# Substitutions in a nanobody designed against a *Polymorphobacter* DUF1465 family protein

Target, a DUF1465 family protein from *Polymorphobacter*, or possibly one domain of it: MLKNMEPAETLYAEAMTLAAAARAYFDPGGDGDAARARLRPASRLAVATESLRVTSRLLEIVSALIVRKAGGTPPERPRDFAPVPERMGGPGRVIVAAVRDLYMRTFAE

Starting nanobody, numbered sequentially along its chain: QVQLVESGGALVQPGGSLRLSCAASGFTSPIFSVRWYRQAPGKEREWVAGMLVLTGTKSYEDSVKGRFTISRDDARNTVYLQMNSLKPEDTAVYYCNVRSEENYWGQGTQVTVSS

Structure prediction before any mutation:
């Protein structure tokens, strides 16, 4: 029974929307500044680290979708999610979770 | 607390139309996307349509393009799937999915297209 997956162009549009949302929230001067400013340094570092992972995962997603669109087979499916930082603000948590969900849907068998 | 309730499923003849509704309540985090899936007997659940809330971008599975339209009423916090020119192969249980911090699923509404 063949898996019925979203088309690559649909996943790509979602990736681009998430990239824009992540920049708007996590970049300096972005919507996440107030939430980040209330954090202790250790928590602030954890949030920054996770925001960099969001960028990395979106790049992996886009790379895999480009390969699929060209008729190729994407590289191996990496799976390695740490817990979402507990003190990350609500909108940031949604962005992280949505990127992880897109990652899983992109690399699903 | 969070609830998604689908409605609008019915028995219709080929060529008919239906509008499915998915009423969302109890969300405390932003909603990123809404999607419709369907599952026919003996088959895996398949994606049908989606909408990214932030941009309003809509997308559709090839077999439903031009026949189905996803939409959202922010005031009522309800997602719709307008289904026109229905075919027997559209027969399935239709599920609403909402992506926020988690993926939330409704219990489904049955659509049957038969003469």
């Amino acid at each position: 029974m063949l898996k019925n997956m979203e088309p690559a162009e649909t996943l790509y549009a979602e990736a681009m929307t998430l990239a824009a949302a992540a920049r708007a929230y996590f970049d300096p001067g972005g919507d996440g500044d107030a939430a980040r400013a209330r954090l202790r340094p250790a928590s602030r570092l954890a949030v920054a680290t996770e925001s960099l992972r969001v960028t990395s995962r979106l790049l992996e997603i886009v790379s895999a979708l480009i390969v699929r669109k060209a008729g190729g087979t994407p590289p191996e499916r990496p799976r390695d999610f740490a817990p979402v930082p507990e003190r990350m603000g609500g909108p940031g948590r949604v962005i992280v979770a949505a990127v992880r969900d897109l990652y899983m849907r992109t690399f699903a068998e | 607390q969070v609830q998604l309730v689908e409605s609008g499923g019915a028995l219709v003849q080929p060529g008919g139309s239906l509008r499915l509704s998915c009423a969302a309540s109890g969300f405390t985090s932003p909603i990123f996307s809404v999607r419709w899936y369907r599952q026919a007997p003996g088959k895996e659940r398949e994606w049908v349509a989606g909408m990214l809330v932030l941009t309003g971008t809509k997308s559709y599975e090839d077999s439903v393009k031009g026949r189905f339209t996803i939409s959202r009423d922010d005031a009522r916090n309800t997602v719709y799937l307008q289904m026109n020119s229905l075919k027997p192969e559209d027969t399935a249980v239709y599920y609403c999915n909402v992506r926020s911090e988690e993926n939330y699923w409704g219990q489904g509404t049955q659509v049957t297209v038969s003469s």

All structures and outcomes described here come from computational prediction, and none has been measured.

## Trial 1: p.Leu54Ile

Engineered into the starting design, the p.Leu54Ile substitution is predicted to tighten binding to the target. Leu54, in the binder's CDR2, rests against target Thr17, whereas isoleucine only grazes target Ala21. A hydrogen bond from framework Glu46 to target Asn4 also disappears. Isoleucine keeps the hydrophobic character of the position while moving the branch closer to the backbone, but the contacts do not explain the gain. The variant becomes the baseline.

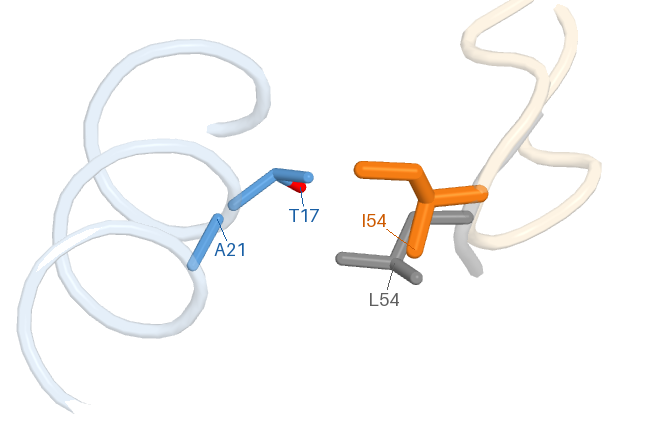
The p.Leu54Ile substitution beside target Thr17 and Ala21, with the old side chain in gray, the new one in orange and target residues in blue. The close-ups each come from a single predicted structure, whose polar contacts are dashed; a bond that most other predictions lack is treated as absent in the text.

## Trial 2: p.Arg99Ile/p.Ser100Val

Once p.Arg99Ile/p.Ser100Val is made, the binder is expected to grip the target far more loosely than the baseline does. Arg99, in CDR3, lies against target Ala97, Ala98 and Asp101 and forms a salt bridge with the aspartate. Isoleucine still meets Ala98 and Asp101 but has no charge to offer. Valine at binder position 100, like serine, only brushes target Val94 and Ala97.

Elsewhere, binder Phe32 trades target Glu14 for Val94, and binder Arg35 comes against target Arg105. Binder Ser59 and Glu101 stop packing on target Thr10 and Arg93, respectively. Two adjacent β-branched residues may reshape the loop, but their effects cannot be separated, and neither is kept.

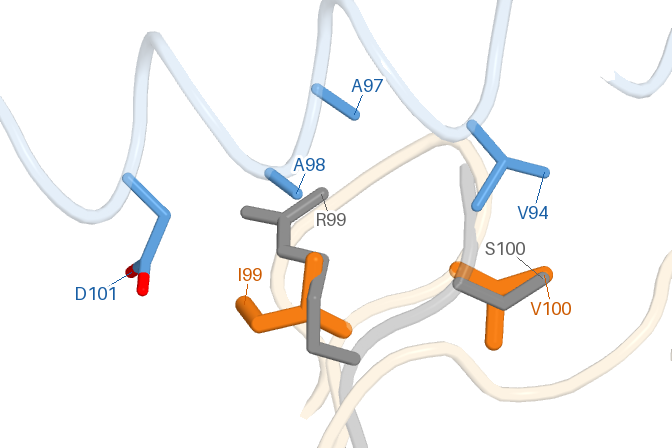
The p.Arg99Ile/p.Ser100Val substitutions with target Val94, Ala97, Ala98 and Asp101.

## Trial 3: p.Leu52Asn/p.Ser100Arg/p.Asn103Gln

If the binder is given p.Leu52Asn/p.Ser100Arg/p.Asn103Gln, it is predicted to bind the target much worse. In the baseline, CDR2 Leu52 sits against target Glu14 and Thr17, while CDR3 Asn103 hydrogen-bonds to target Asp101. The variant cannot be placed reliably on the target, so its contacts are unknown. A polar amide replacing leucine, a bulky cation replacing serine and a lengthened hydrogen-bond donor could each contribute. All three are discarded.

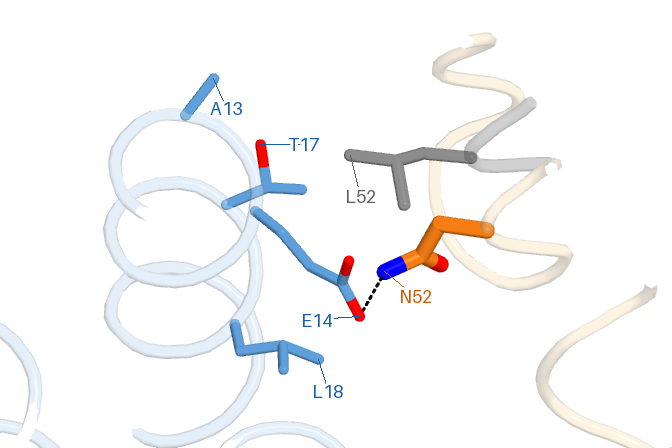
The p.Leu52Asn substitution with target Ala13, Glu14, Thr17 and Leu18.

## Trial 4: p.Ser29Thr/p.Leu52Pro/p.Arg99Lys

Predicted binding to the target under p.Ser29Thr/p.Leu52Pro/p.Arg99Lys is severely impaired. No dependable arrangement of the complex emerges. Threonine adds a methyl group where CDR1 Ser29 skims target Val94, and lysine retains the positive charge with which Arg99 engages target Asp101. Proline is chemically the most drastic change, since it constrains the CDR2 backbone and lacks leucine's reach toward target Glu14 and Thr17, but this trial does not isolate it. The baseline stands.

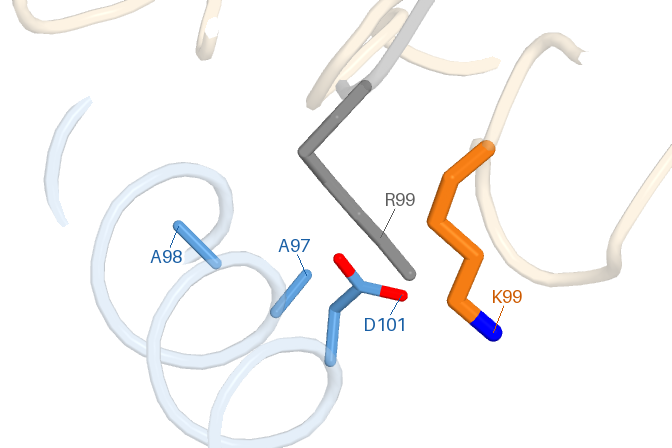
The p.Arg99Lys substitution with target Ala97, Ala98 and Asp101.

## Trial 5: p.Phe32Asn/p.Ser100Ala

As the p.Phe32Asn/p.Ser100Ala variant, the binder is computed to bind the target much more loosely. Phe32, in CDR1, lays its ring against the target's helical surface at Glu14, Thr17, Leu18 and Ala98. A small polar asparagine would probably leave this partly hydrophobic patch poorly covered, although the variant's position is too uncertain to show it. Alanine simultaneously removes the hydroxyl of binder Ser100, which may also matter. Neither substitution is retained.

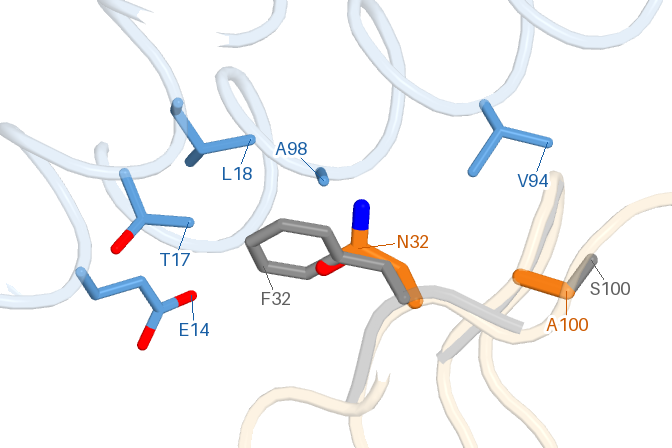
The p.Phe32Asn/p.Ser100Ala variant laid onto the baseline pose, with target Glu14, Thr17, Leu18, Val94 and Ala98.

## Trial 6: p.Phe32Leu/p.Asn103Tyr

Introduced into the baseline, the p.Phe32Leu/p.Asn103Tyr substitutions are predicted to loosen binding greatly. Again there is no trustworthy model of the complex. Leucine preserves hydrophobicity at binder position 32 but lacks the flat face that phenylalanine presents around target Leu18 and Ala98. Tyrosine puts a large ring where Asn103 donates a hydrogen bond to target Asp101. Either change could spoil the fit, and the pair is dropped.

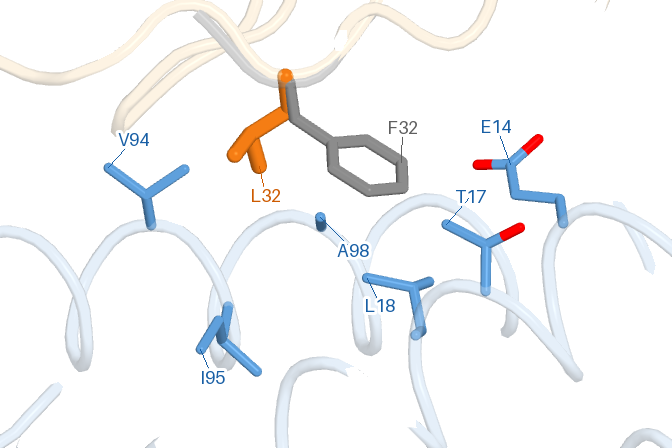
The p.Phe32Leu substitution laid onto the baseline pose, with target Glu14, Thr17, Leu18, Val94, Ile95 and Ala98.

## Trial 7: p.Ser29Phe

Once p.Ser29Phe is made, the binder is expected to hold the target far less firmly than the baseline does. Ser29 makes only glancing contact with target Val94, so little direct interaction is sacrificed. The much larger ring may be hard to accommodate with the binder's loops as they stand, but the variant has no reliable placement against which to check this. The baseline keeps its serine.

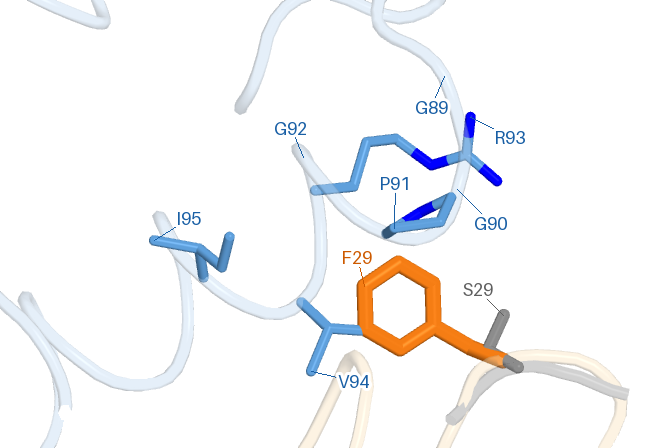
The p.Ser29Phe variant laid onto the baseline pose, with the target stretch from Gly89 to Ile95.

## Trial 8: p.Arg35Lys/p.Glu101Asp

If the binder is given p.Arg35Lys/p.Glu101Asp, it will likely bind much worse, according to the prediction. Binder Arg35, in CDR1, forms a salt bridge with target Asp101 despite the like charge of target Arg105 nearby. Binder Glu101, in CDR3, lies against target Arg93 and Val94 and pairs with the arginine. Both substitutions conserve charge, yet the complex can no longer be modelled with confidence. This suggests that geometry matters at one or both sites, as lysine lacks arginine's broad guanidinium group and aspartate is shorter than glutamate. Neither is carried forward.

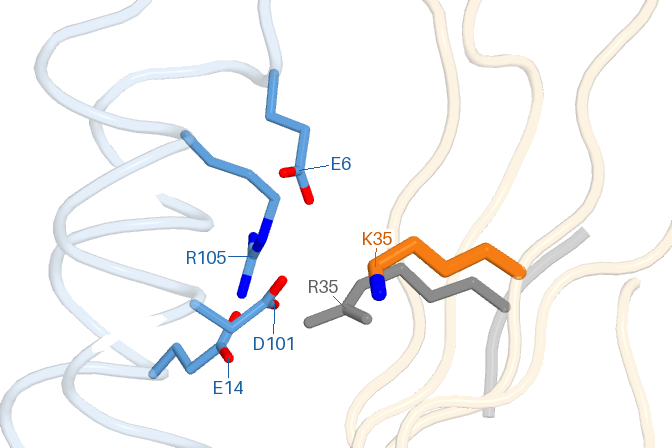
The p.Arg35Lys substitution with target Glu6, Glu14, Asp101 and Arg105.

## Trial 9: p.Leu52Val

Modelled binding to the target under p.Leu52Val is strongly impaired. This single change leaves the binder without a well-defined position on the target. Valine is hydrophobic but shorter and β-branched, and it plausibly cannot reach target Glu14 and Thr17 as leucine does. A need for leucine's length and shape would also fit the asparagine and proline variants of trials 3 and 4. Leu52 stays.

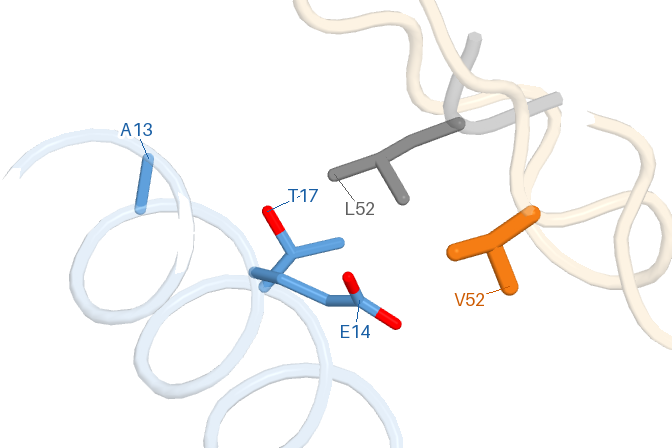
The p.Leu52Val substitution with target Ala13, Glu14 and Thr17.

## Trial 10: p.Thr55Asn/p.Asn103Ser

With p.Thr55Asn/p.Asn103Ser in place, the binder is predicted to bind the target more tightly. Thr55, in CDR2, scarcely reaches target Thr17, whereas the longer asparagine forms a hydrogen bond to it. Serine at binder position 103 gives up the hydrogen bond to target Asp101 and makes no lasting contact. In the framework, Glu44 now meets target Lys3, and Glu46 regains its hydrogen bond to target Asn4. The new polar contacts may outweigh the lost one, although neither substitution can be credited alone. Both enter the baseline.

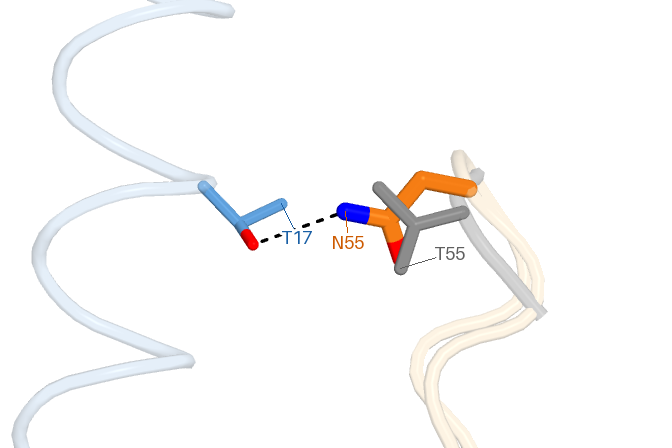
The p.Thr55Asn substitution with target Thr17.

## Trial 11: p.Pro30Asn/p.Arg99Leu

Engineered into the baseline, the p.Pro30Asn/p.Arg99Leu substitutions are predicted to leave binding about the same. CDR1 Pro30 rests on target Pro91, while asparagine only grazes target Val94. Leucine at binder position 99 keeps contact with target Ala98 and Asp101 but loses Ala97 and the salt bridge. Framework Tyr37 and Arg45 also part from target Leu2.

The Arg99 salt bridge thus appears dispensable in this context, and an aliphatic side chain can serve beside target Ala98. That casts some suspicion on the valine at binder position 100 in trial 2. With no clear gain, the baseline is unchanged.

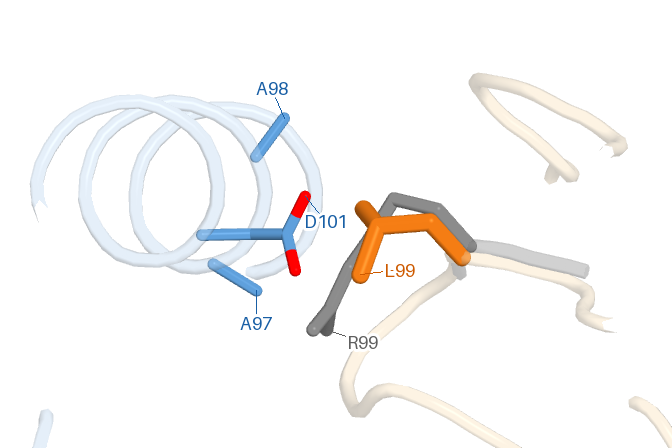
The p.Arg99Leu substitution with target Ala97, Ala98 and Asp101.

## Trial 12: p.Ser100Thr

Once p.Ser100Thr is made, the binder is expected to grip the target far more loosely than the baseline does. Threonine touches target Val94 and Ala97 as lightly as serine, so the local contacts do not explain the loss. The differences lie elsewhere: binder Pro30 leaves target Pro91, binder Glu44 leaves target Lys3, and binder Glu46 loses its hydrogen bond to target Asn4. Serine may support a CDR3 conformation that seats the whole binder and that even an added methyl group disturbs. Ser100 is retained.

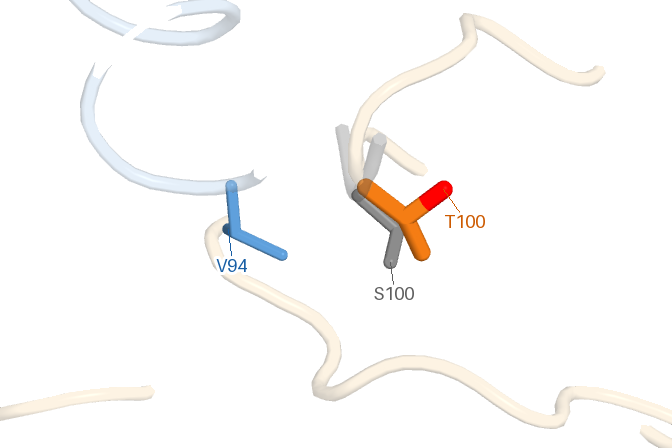
The p.Ser100Thr substitution with target Val94.

## Trial 13: p.Phe32Trp

If the binder is given p.Phe32Trp, it is predicted to bind the target much worse. Tryptophan is aromatic too, but the variant finds no convincing placement. Its larger ring may not fit the space bounded by target Glu14, Thr17, Leu18 and Ala98. Together with the asparagine and leucine variants, which carried other changes, this points to a site closely matched to phenylalanine. The baseline keeps Phe32.

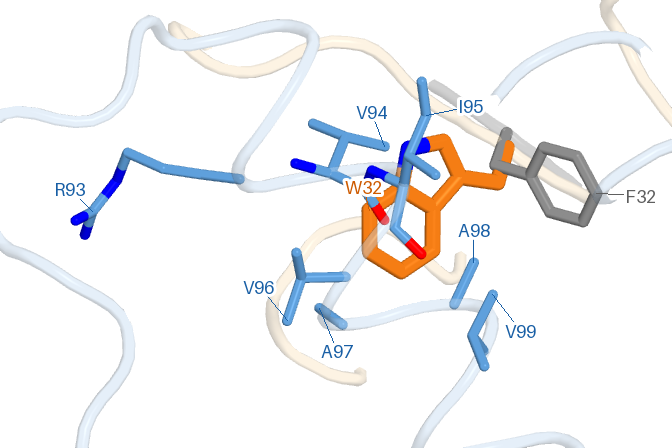
The p.Phe32Trp variant laid onto the baseline pose, with the target stretch from Arg93 to Val99.

## Trial 14: p.Arg35Trp

Computed binding to the target under p.Arg35Trp is greatly impaired. The salt bridge from binder Arg35 to target Asp101 vanishes, and the binder docks differently, with the tryptophan against target Pro91 and Val94. Removing the repulsion from target Arg105 evidently does not compensate. Arginine probably helps to orient the binder through its charge and shape, a reading that also fits the lysine variant of trial 8. The substitution is not kept.

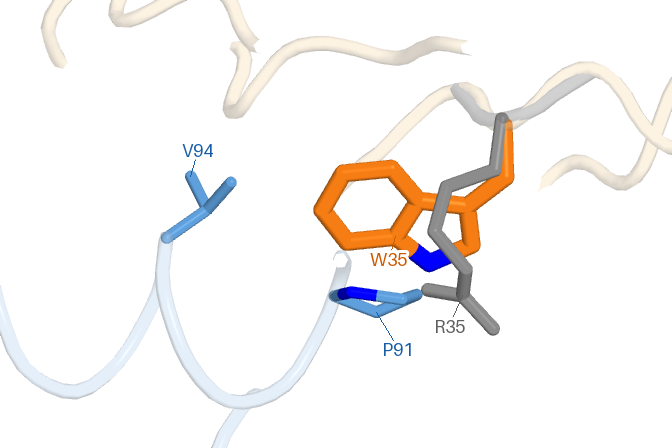
The p.Arg35Trp substitution with target Pro91 and Val94, the baseline binder being laid onto the variant's pose.

## Trial 15: p.Leu52Met/p.Ser100Gly

As the p.Leu52Met/p.Ser100Gly variant, the binder is predicted to bind the target more loosely. The decline is clear, though smaller than for earlier variants at either position. Methionine keeps leucine's contacts with target Glu14 and Thr17 and adds Ala13, while glycine stays in slight contact with target Val94 and Ala97. The contacts therefore give no reason for the loss. Greater flexibility, in the methionine side chain or the glycine backbone, is a possible cost. The baseline stands.

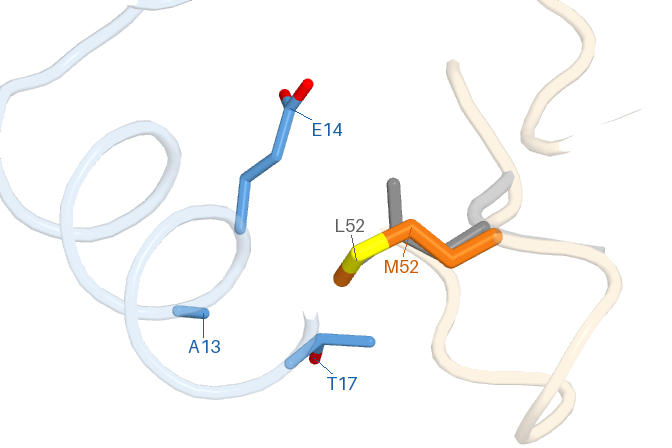
The p.Leu52Met substitution with target Ala13, Glu14 and Thr17.

## Trial 16: p.Ser29Phe/p.Arg99Val/p.Ser103Thr

Introduced into the baseline, the p.Ser29Phe/p.Arg99Val/p.Ser103Thr substitutions are predicted to tighten binding to the target. Whereas Ser29 only skims target Gly90 and Val94, phenylalanine settles against Gly90 and Arg93. Glycine leaves room for a ring, and arginine offers a long side chain to lie along. Valine at binder position 99 gives up target Ala97 and the salt bridge but still meets target Ala98 and Asp101, and binder Thr103 restores a hydrogen bond to that aspartate. Meanwhile, binder Pro30 leaves target Pro91, and binder Glu101 loses its packing and salt bridge with target Arg93.

The contrast with trial 7, where p.Ser29Phe alone sharply reduces predicted binding, suggests that the ring's value depends on its surroundings. The new CDR3 residues or the substitutions from trial 10 may allow it to fit. No single change can claim the gain, and all three join the baseline.

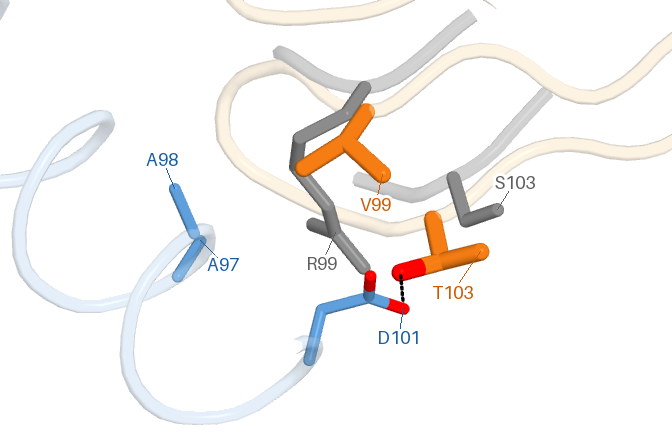
The p.Arg99Val/p.Ser103Thr substitutions with target Ala97, Ala98 and Asp101.

## Trial 17: p.Ile54Asp/p.Ser59Lys

Once p.Ile54Asp/p.Ser59Lys is made, the binder is expected to grip the target more loosely than the baseline does. Ile54 lightly touches target Thr17 in this baseline, and aspartate makes no persistent contact. Lysine at CDR2 position 59 lies against target Thr10, which serine hardly reaches. Neither new charge forms a salt bridge with the target, so the cost of partly shielding them from water may exceed the benefit of the added packing. Neither is carried forward.

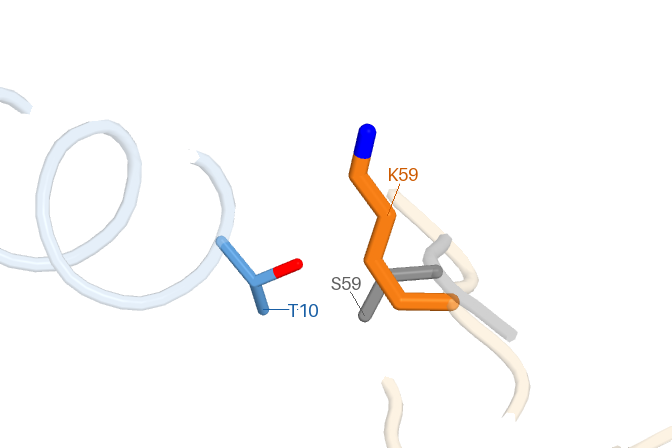
The p.Ser59Lys substitution with target Thr10.

## The final design and what the target asks of a binder

The best design overall is that of trial 16, which differs from the start by p.Ser29Phe/p.Leu54Ile/p.Thr55Asn/p.Arg99Val/p.Asn103Thr. It is predicted to bind far better than the starting nanobody, with a confidently modelled interface.

Final sequence: QVQLVESGGALVQPGGSLRLSCAASGFTFPIFSVRWYRQAPGKEREWVAGMLVINGTKSYEDSVKGRFTISRDDARNTVYLQMNSLKPEDTAVYYCNVVSEETYWGQGTQVTVSS

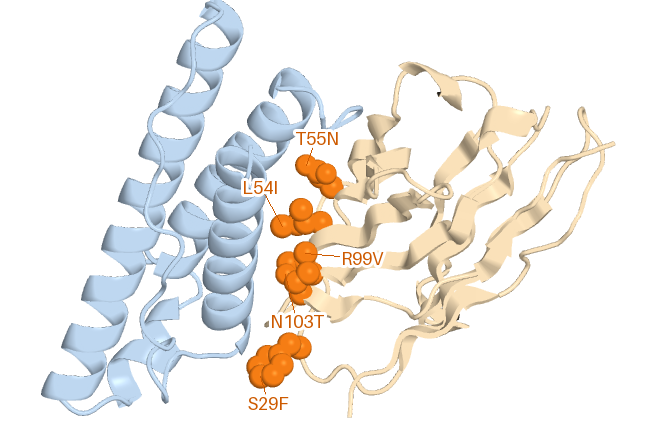
The whole final complex, with the target in pale blue, the binder in pale orange and the side chains that differ from the start as orange spheres.

The predictions favor a closely fitted hydrophobic center, with binder Phe32 against target Glu14, Thr17, Leu18 and Ala98, and binder Leu52 against Glu14 and Thr17. They also favor arginine at binder position 35, which in the final model pairs with target Glu6 and Glu14 instead of Asp101, still close to target Arg105.

Around this center, the preferred design has a hydrophobic Ile54 and uses Asn55 and Thr103 to hydrogen-bond to target Thr17 and Asp101, respectively. An aliphatic residue at binder position 99 can suffice beside target Ala98, and Phe29 covers target Gly90 and Arg93, though it is favored only alongside the other substitutions. Framework Glu46 hydrogen-bonds to target Asn4, and framework Trp47 rests on target Glu6 and Pro7.

The predictions argue against resizing Phe32 or Leu52, replacing Arg35, or introducing unpartnered charges at binder positions 54 and 59 together. They also favor leaving binder Ser100 alone: it makes little contact with the target, yet every variant that replaces it is predicted to bind worse.